# Editing a minibinder against TsaE

The target is the tRNA threonylcarbamoyladenosine biosynthesis protein TsaE from Lautropia dentalis.

Target sequence: MQHFHLADERQTGHWAEALAAALSTQDLGKQAFLITLRGDLGAGKTTLARALLRALGVKGRIKSPTYPLLESYNLPKFNIYHFDLYRFSSPDQWFDAGFDDIFAGAGLMLVEWPEQAEGALPGADLDLRLALTDDVEARQLEAHAHSAAGATCLTTLAKHLAAADAC

Starting binder sequence: SSRDERYLRELEAVERIFEELIRSMDEILRKLFRRIKKMEREGANERDIRTLKSMQLSVGASQRDVEGLLNQLEDVLDAIIARL

Predicted structure:
């Protein structure tokens, strides 16, 4: 587990860029990588998710998946599946929407509100927890790696952030 | 078409108002968080704290609804763009 202080939205963006760079070393065209996002209301989960999608090269509108539960992005080397499970209500919805097939395949799965589907979700490679602070602009981020791929990603990300600070 | 281009511009104006609303709701959530934390440290009335926490949850739920409506508007925008 590692702790990060994100002083403002610009720092959230830099953190997302470091994560995107770390994910680029993974073979997401052939493997799945699951990131779960947890945190307080207003903690910035959606802001972080949007920043990550941009850093990975998503163009055009990034739409909130809160009603459809899922928005997909097809990149040249892999697909991204952005879930918001806030409104997830039943296992029937999971299967009817084909989510089990998505999680069985390759790509990046980015899941907000994973607690709504804990019985249906596989184990995350990386679990991110955002918290509000007394500073209205700042956020605390805890990153928990739960797989070898997650641990490698987190180490690489931390190196990218350390290198950026030295400049 | 010029008609579809006009629809796009008009609906993009609505899109920006939705985005501004969501940003304002984020600000409400942040300010409530800070106020609640200060009130807890100062030992303020527990009923007042509970009311503010309930408001915080309600604003969060409402914000999710507004985001869903914005998604639907953006689907319309994408459909118009695809026809241009």
């Amino acid at each position: 587990m590692q702790h990060f202080h994100l002083a403002d939205e610009r720092q959230t963006g830099h953190w997302a860029e470091a994560l995107a760079a770390a994910l680029s070393t993974q073979d997401l065209g052939k493997q799945a990588f699951l990131i779960t996002l947890r945190g307080d209301l207003g903690a910035g989960k959606t802001t972080l998710a949007r920043a990550l999608l941009r850093a990975l090269g998503v163009k055009g509108r990034i739409k909130s998946p809160t009603y459809p539960l899922l928005e997909s992005y097809n990149l040249p080397k892999f697909n991204i599946y952005h879930f918001d499970l806030y409104r997830f209500s039943s296992p029937d919805q999971w299967f009817d929407a084909g989510f089990d097939d998505i999680f069985a395949g390759a790509g990046l799965m980015l899941v907000e509100w994973p607690e709504q589907a804990e019985g249906a979700l596989p184990g995350a490679d990386l679990d991110l927890r955002l918290a509000l602070t007394d500073d209205v602009e700042a956020r605390q981020l805890e990153a928990h790696a739960h797989s070898a791929a997650g641990a490698t990603c987190l180490t690489t990300l931390a190196k990218h952030l350390a290198a950026a600070d030295a400049c | 078409s010029s008609r579809d281009e006009r629809y796009l511009r008009e609906l993009e104006a609505v899109e920006r108002i939705f985005e501004e609303l969501i940003r304002s709701m984020d600000e409400i959530l942040r300010k409530l968080f800070r106020r609640i934390k200060k009130m807890e440290r100062e030992g303020a009335n527990e009923r007042d704290i509970r009311t503010l926490k309930s408001m915080q949850l309600s604003v969060g739920a409402s914000q999710r609804d507004v985001e869903g409506l914005l998604n639907q508007l953006e689907d319309v925008l994408d459909a118009i763009i695809a026809r241009l």

Every structure and outcome here is a computed prediction, not a laboratory measurement.

## Arg64→Tyr

Does Arg64→Tyr leave predicted binding better or worse than in the parent, meaning the best design so far?

Worse. On the binder's second helix, Arg64 forms a salt bridge with target Asp84 and rests against Tyr86. Losing that charge pair may matter here, but the variant cannot be placed reliably, so the tyrosine's contacts are unknown.

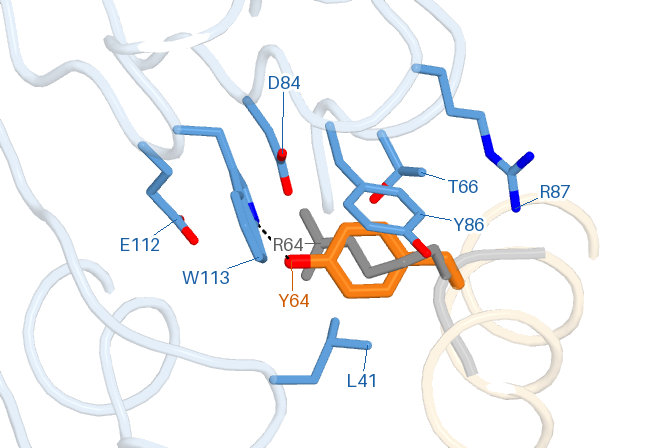
Arg64→Tyr near target Asp84 and Tyr86, with the old side chain gray, the new one orange and target residues blue. Each close-up shows one of several predicted models, with close polar atoms joined by dashes; the text follows the consensus of the predictions, so the two can differ.

## Glu15→Pro

Is Glu15→Pro predicted to help, hurt or make no difference?

It hurts. Glu15, on the binder's first helix, pairs with target Arg61. Proline removes the charge and tends to disrupt helices, and either could explain why no dependable binding arrangement emerges.

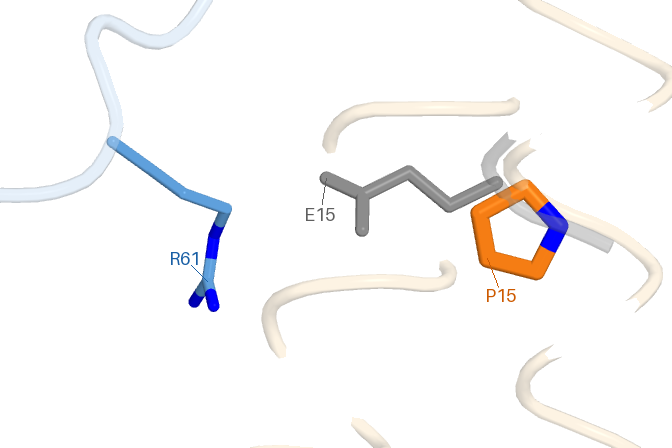
Glu15→Pro beside target Arg61.

## Arg64→Tyr + Gln72→Glu

After Arg64→Tyr + Gln72→Glu, does modelled binding go down?

Yes, it does. The binder again gives up its salt bridge to target Asp84, while Gln72, which lies against target Tyr67, becomes an acid. The complex is too uncertain to show what the glutamate does.

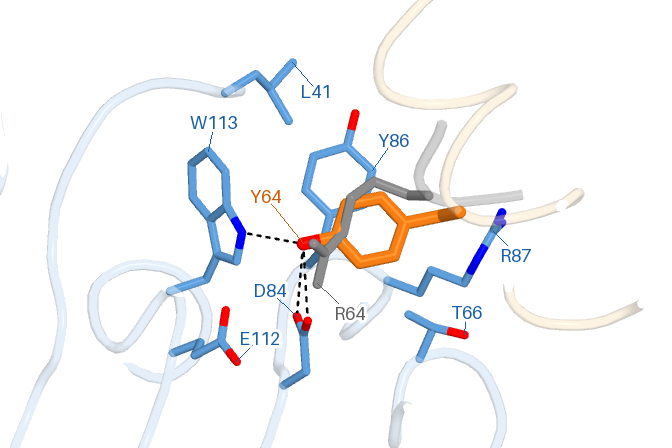
Arg64→Tyr among target Asp84, Tyr86 and Trp113.

## Gly68→Lys + Glu74→Asp

Is Gly68→Lys + Glu74→Asp tolerated without loss of predicted affinity?

No, predicted affinity falls. On the binder's second helix, Gly68 grazes target Thr66 and Tyr67, and Glu74 lies against target Arg61 and Lys63. Lysine might crowd the interface and aspartate might fall short, but there is no reliable structure to check.

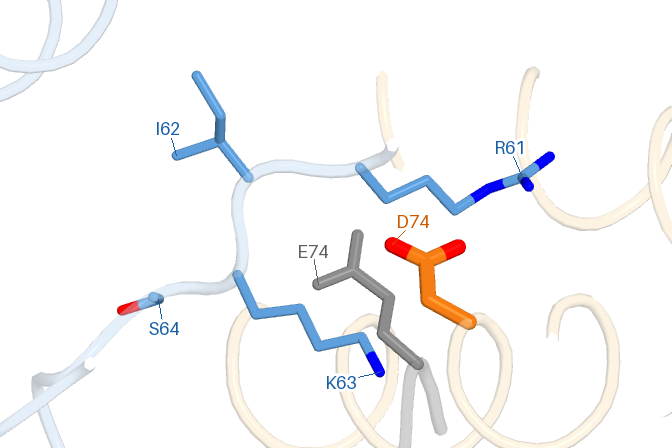
Glu74→Asp beside target Arg61 and Lys63.

## Glu15→Asp + Glu67→Thr

Briefly, what does Glu15→Asp + Glu67→Thr do to computed binding?

It impairs it. Threonine removes a binder charge close to the similarly negative target Asp84, while aspartate shortens the acid that reaches target Arg61. Lost reach may outweigh any relief from repulsion, though the new contacts are unresolved.

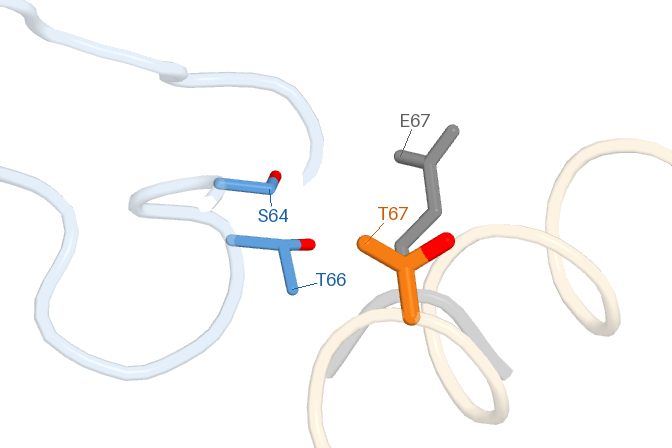
Glu67→Thr near target Ser64 and Thr66.

## Glu12→Val + Leu77→Lys

Is Glu12→Val + Leu77→Lys expected to bind better or worse than the parent?

Worse. Binder Glu12 forms a salt bridge with target Arg61, and binder Leu77 leans on the same arginine. Removing an acid and adding a positive charge plausibly makes this patch less welcoming, although the variant's placement is uncertain. The starting design remains the parent.

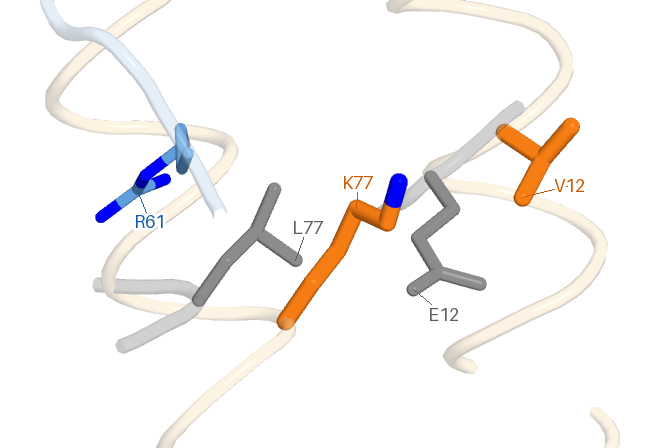
Glu12→Val + Leu77→Lys around target Arg61.

## Gln56→Tyr

How does Gln56→Tyr rate in the prediction: helpful, harmful or neutral?

Helpful, and it is carried forward. Gln56, on the binder's second helix, only brushes target Leu41. Tyrosine packs against that leucine and hydrogen-bonds to its backbone, while binder Phe33 gains contact with target Asp40. A ring with a polar tip seems to suit a loop offering both a greasy side chain and accessible backbone.

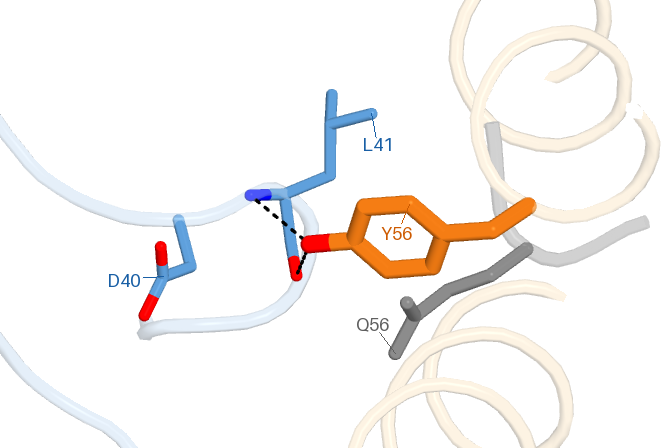
Gln56→Tyr beside target Asp40 and Leu41.

## Glu74→Met + Ile81→Glu

Does predicted binding drop after Glu74→Met + Ile81→Glu?

No, it rises, and both edits join the parent. Binder Met74 keeps the packing against target Arg61 and Lys63, and Glu81 forms a salt bridge with that arginine, which isoleucine hardly reached. Either edit could be responsible.

Contacts also shift along the second helix. Binder Arg64 gains target Thr66, and binder Glu67 hydrogen-bonds to target Ser64, while some contacts with target Tyr67 and Glu71 disappear.

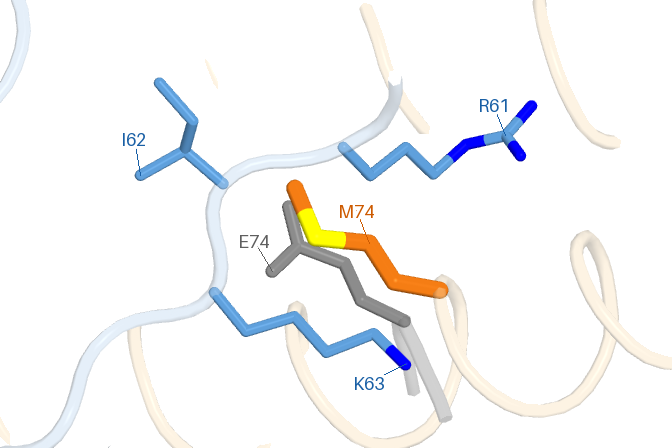
Glu74→Met beside target Arg61, Ile62 and Lys63.

## Glu15→Pro + Leu77→Glu

Can the binder take Glu15→Pro + Leu77→Glu without losing computed affinity?

No, the computed loss is large. Both original residues touch target Arg61, and no trustworthy complex emerges without them. An acid might seem a good partner for arginine, but it comes with a proline that already hurt alone, so its own effect is unknown.

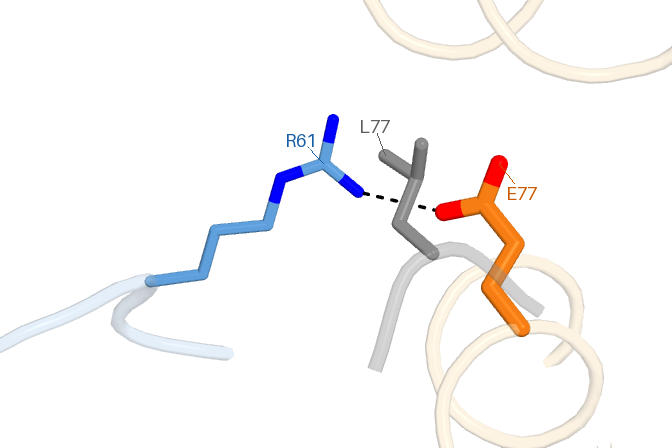
Leu77→Glu beside target Arg61.

## Arg34→Ile + Arg64→Tyr

In short, how does Arg34→Ile + Arg64→Tyr affect predicted binding?

It improves it, and both edits are kept. On the binder's first helix, Ile34 gives up arginine's hydrogen bond to the backbone of target Asp134 but packs along Thr133, Asp134 and Val136. Binder Tyr64 trades the salt bridge for hydrogen bonds to target Asp84 and Trp113, nestling against Thr66, Asp84 and Tyr86.

The same tyrosine hurt the starting design. Its value may depend on the intervening edits, or isoleucine may supply the gain; this trial cannot separate the two.

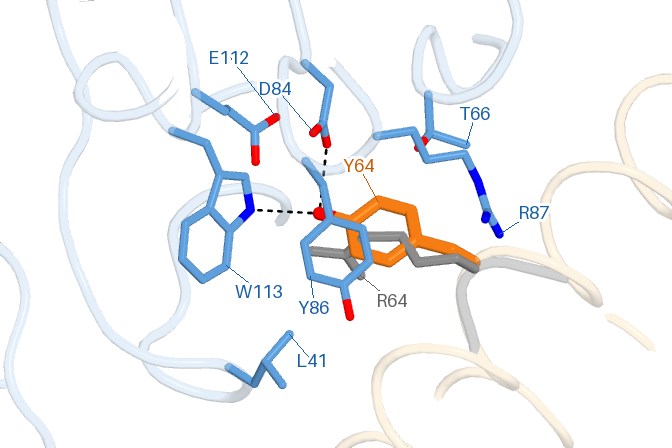
Arg64→Tyr among target Thr66, Asp84, Tyr86 and Trp113.

## Glu81→Asp

Does Glu81→Asp make modelled binding better or worse than the parent's?

Neither; it looks about equal. The shorter acid still pairs with target Arg61, suggesting that charge matters more than length here. Binder Leu29 loses touch with target Gly42, and binder Arg30 loses its salt bridge to target Glu137, at no evident cost. The parent keeps Glu81.

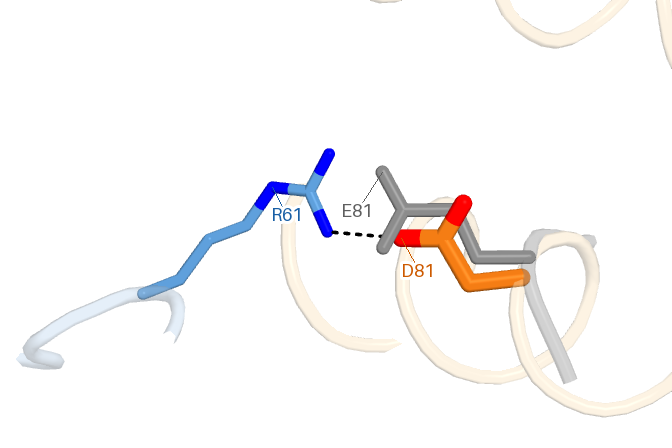
Glu81→Asp beside target Arg61.

## Ile34→Val

Does Ile34→Val help predicted binding, hurt it or prove neutral?

It is about neutral. Valine no longer reaches target Thr133 but still covers Asp134 and Val136, which appears to be enough. Ile34 stays in the parent.

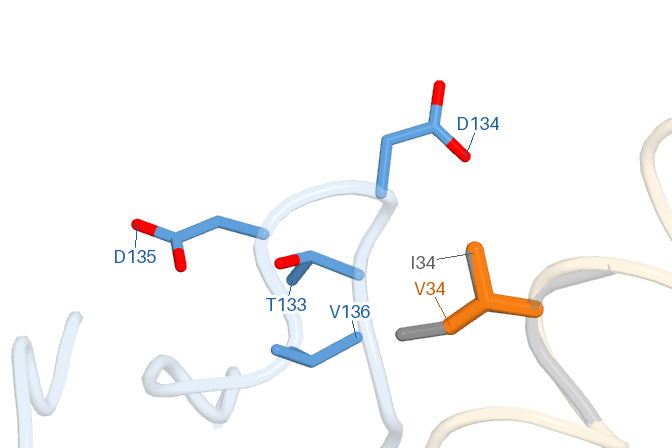
Ile34→Val against target Thr133, Asp134 and Val136.

## Phe33→Pro + Asn71→Leu

With Phe33→Pro + Asn71→Leu, does expected binding weaken?

Yes, greatly. Binder Pro33 retains target Leu132 but loses Asp40, and its neighbours lose contact with target Gly42 and Thr133, perhaps because proline distorts the first helix. On the binder's second helix, Leu71 still touches target Lys63 but cannot make asparagine's hydrogen bond to the backbone of target Ser64. Both edits may contribute.

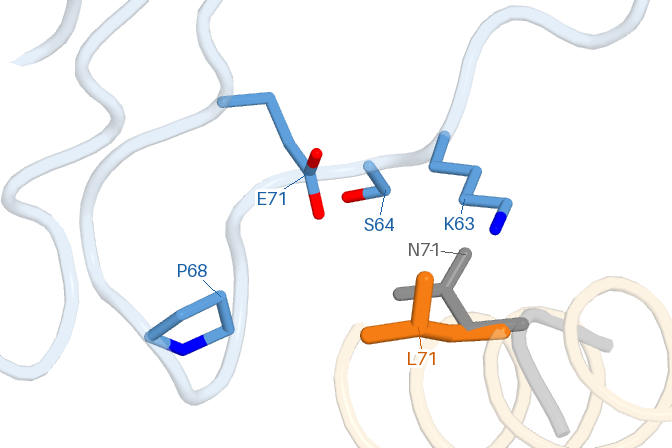
Asn71→Leu near target Lys63 and Ser64.

## Tyr56→Phe + Tyr64→Arg

Is Tyr56→Phe + Tyr64→Arg tolerated with modelled affinity intact?

No, modelled affinity falls sharply. Binder Phe56 still lies against target Leu41 but lacks the hydroxyl that bonds to its backbone. Binder Arg64 restores the salt bridge to target Asp84 and hydrogen-bonds to Thr66, yet loses Trp113. The tyrosines' hydrogen bonds may be important, though their shares cannot be separated.

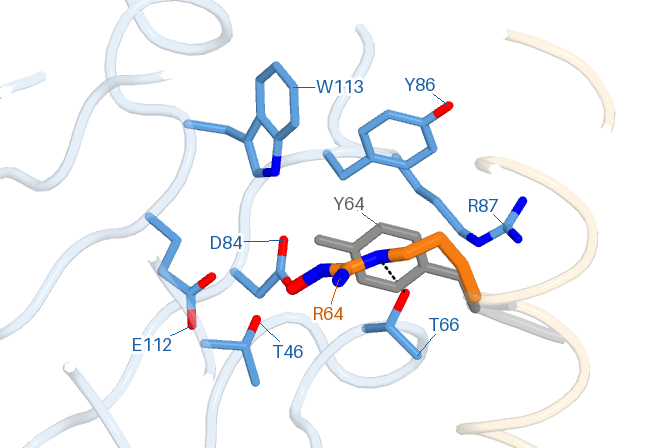
Tyr64→Arg among target Thr66, Asp84 and Trp113.

## Phe33→Arg + Tyr64→Arg

Put briefly, what does Phe33→Arg + Tyr64→Arg mean for predicted binding?

It impairs it. Binder Arg33 keeps contact with target Asp40 and Leu132 and adds a salt bridge to the former. Binder Arg64 pairs with target Asp84 but lacks the bond to Trp113, and binder Ile34 slips off target Thr133 and Asp134. The added charge pairs apparently do not make up for the altered fit.

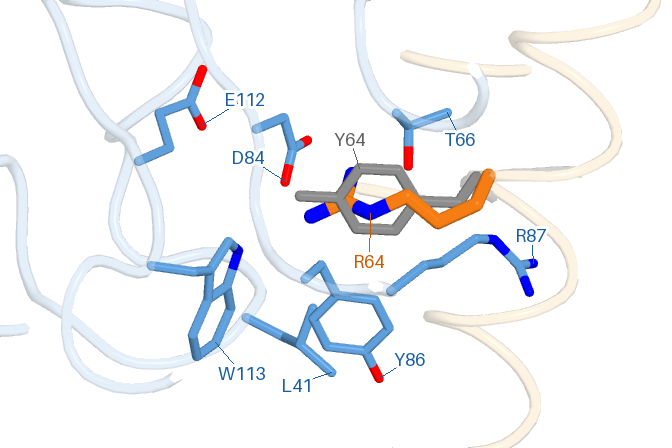
Tyr64→Arg near target Asp84, Tyr86 and Trp113.

## Asn71→Arg

Is computed binding better or worse with Asn71→Arg?

Neither; it stays roughly level. Arginine preserves the hydrogen bond to the backbone of target Ser64, packs against Lys63 and Pro68, and adds a salt bridge to target Glu71. The shared backbone bond may be what counts. The parent retains asparagine.

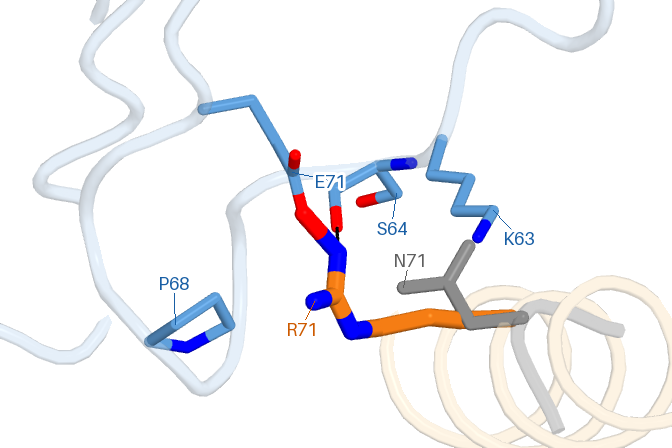
Asn71→Arg among target Lys63, Ser64, Pro68 and Glu71.

## Leu77→Tyr

Do the predictions rate Leu77→Tyr as helping, hurting or neutral?

Hurting. Tyrosine still rests on target Arg61, but binder Asp78 and Glu81 both lose their salt bridges to it. The bulkier ring probably disturbs how the arginine sits among these acids.

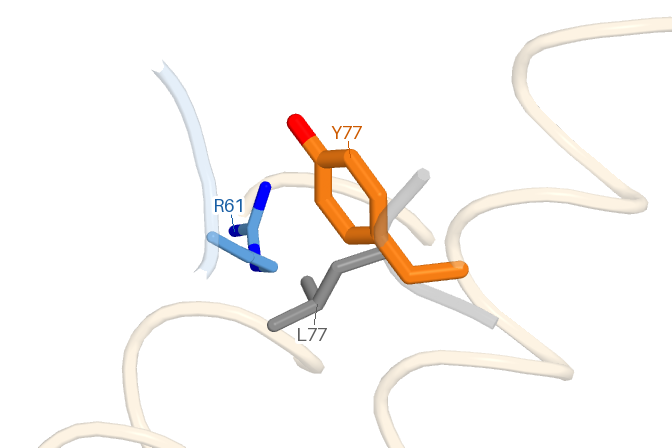
Leu77→Tyr beside target Arg61.

## Asp26→Glu + Tyr56→Leu

After Asp26→Glu + Tyr56→Leu, does predicted binding go down?

Yes, by a lot. Position 26, on the binder's first helix, only skims the target with either acid. Binder Leu56 scarcely reaches target Leu41 and loses the backbone hydrogen bond, while binder Tyr64 loses its hydrogen bond to target Asp84. The contacts point toward position 56, though the trial does not isolate it.

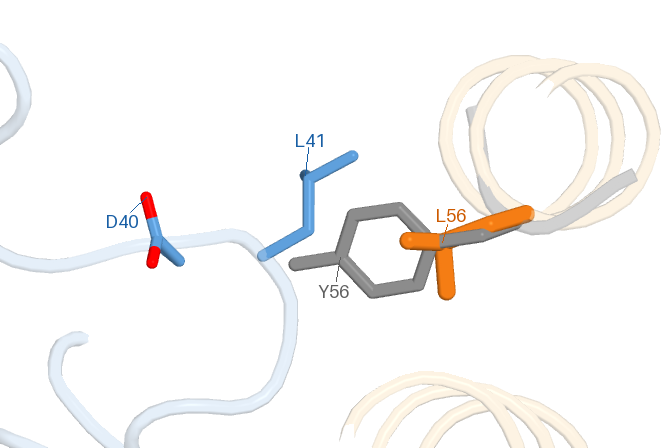
Tyr56→Leu near target Asp40 and Leu41.

## Arg34→Ile + Gln56→Tyr + Arg64→Tyr + Glu74→Met + Ile81→Glu

These edits together give the best design overall. Its interface is modelled with confidence, and its predicted binding is far better than the starting design's.

Final binder sequence: SSRDERYLRELEAVERIFEELIRSMDEILRKLFIRIKKMEREGANERDIRTLKSMYLSVGASQYDVEGLLNQLMDVLDAIEARL

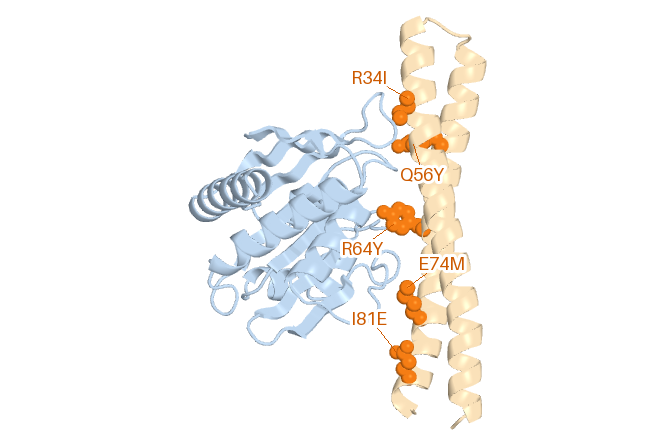
The whole final complex, with the target pale blue, the binder pale orange and side chains that differ from the start as orange spheres.

What does this target want from a binder?

The predictions favor tyrosine at binder position 56, where it both packs against target Leu41 and bonds to its backbone. In the final setting they also favor a binder with Tyr64, reaching target Asp84 and Trp113, although that edit alone hurts the starting design. Along the first helix, binder Leu29, Phe33 and either isoleucine or valine at 34 provide hydrophobic packing against the target's loops.

Around target Arg61 and Lys63, the favored surface is acidic: binder Glu12, Glu15, Asp75, Asp78 and either acid at 81, with Met74 and Leu77 packing alongside. Binder position 71 accepts asparagine or arginine, both able to hydrogen-bond to the backbone of target Ser64.

The predictions argue against proline in the first helix, a bulky ring at 77, and combinations that replace the interface tyrosines or remove or shorten the acids at 12 and 15. An extra salt bridge does not by itself ensure better predicted binding.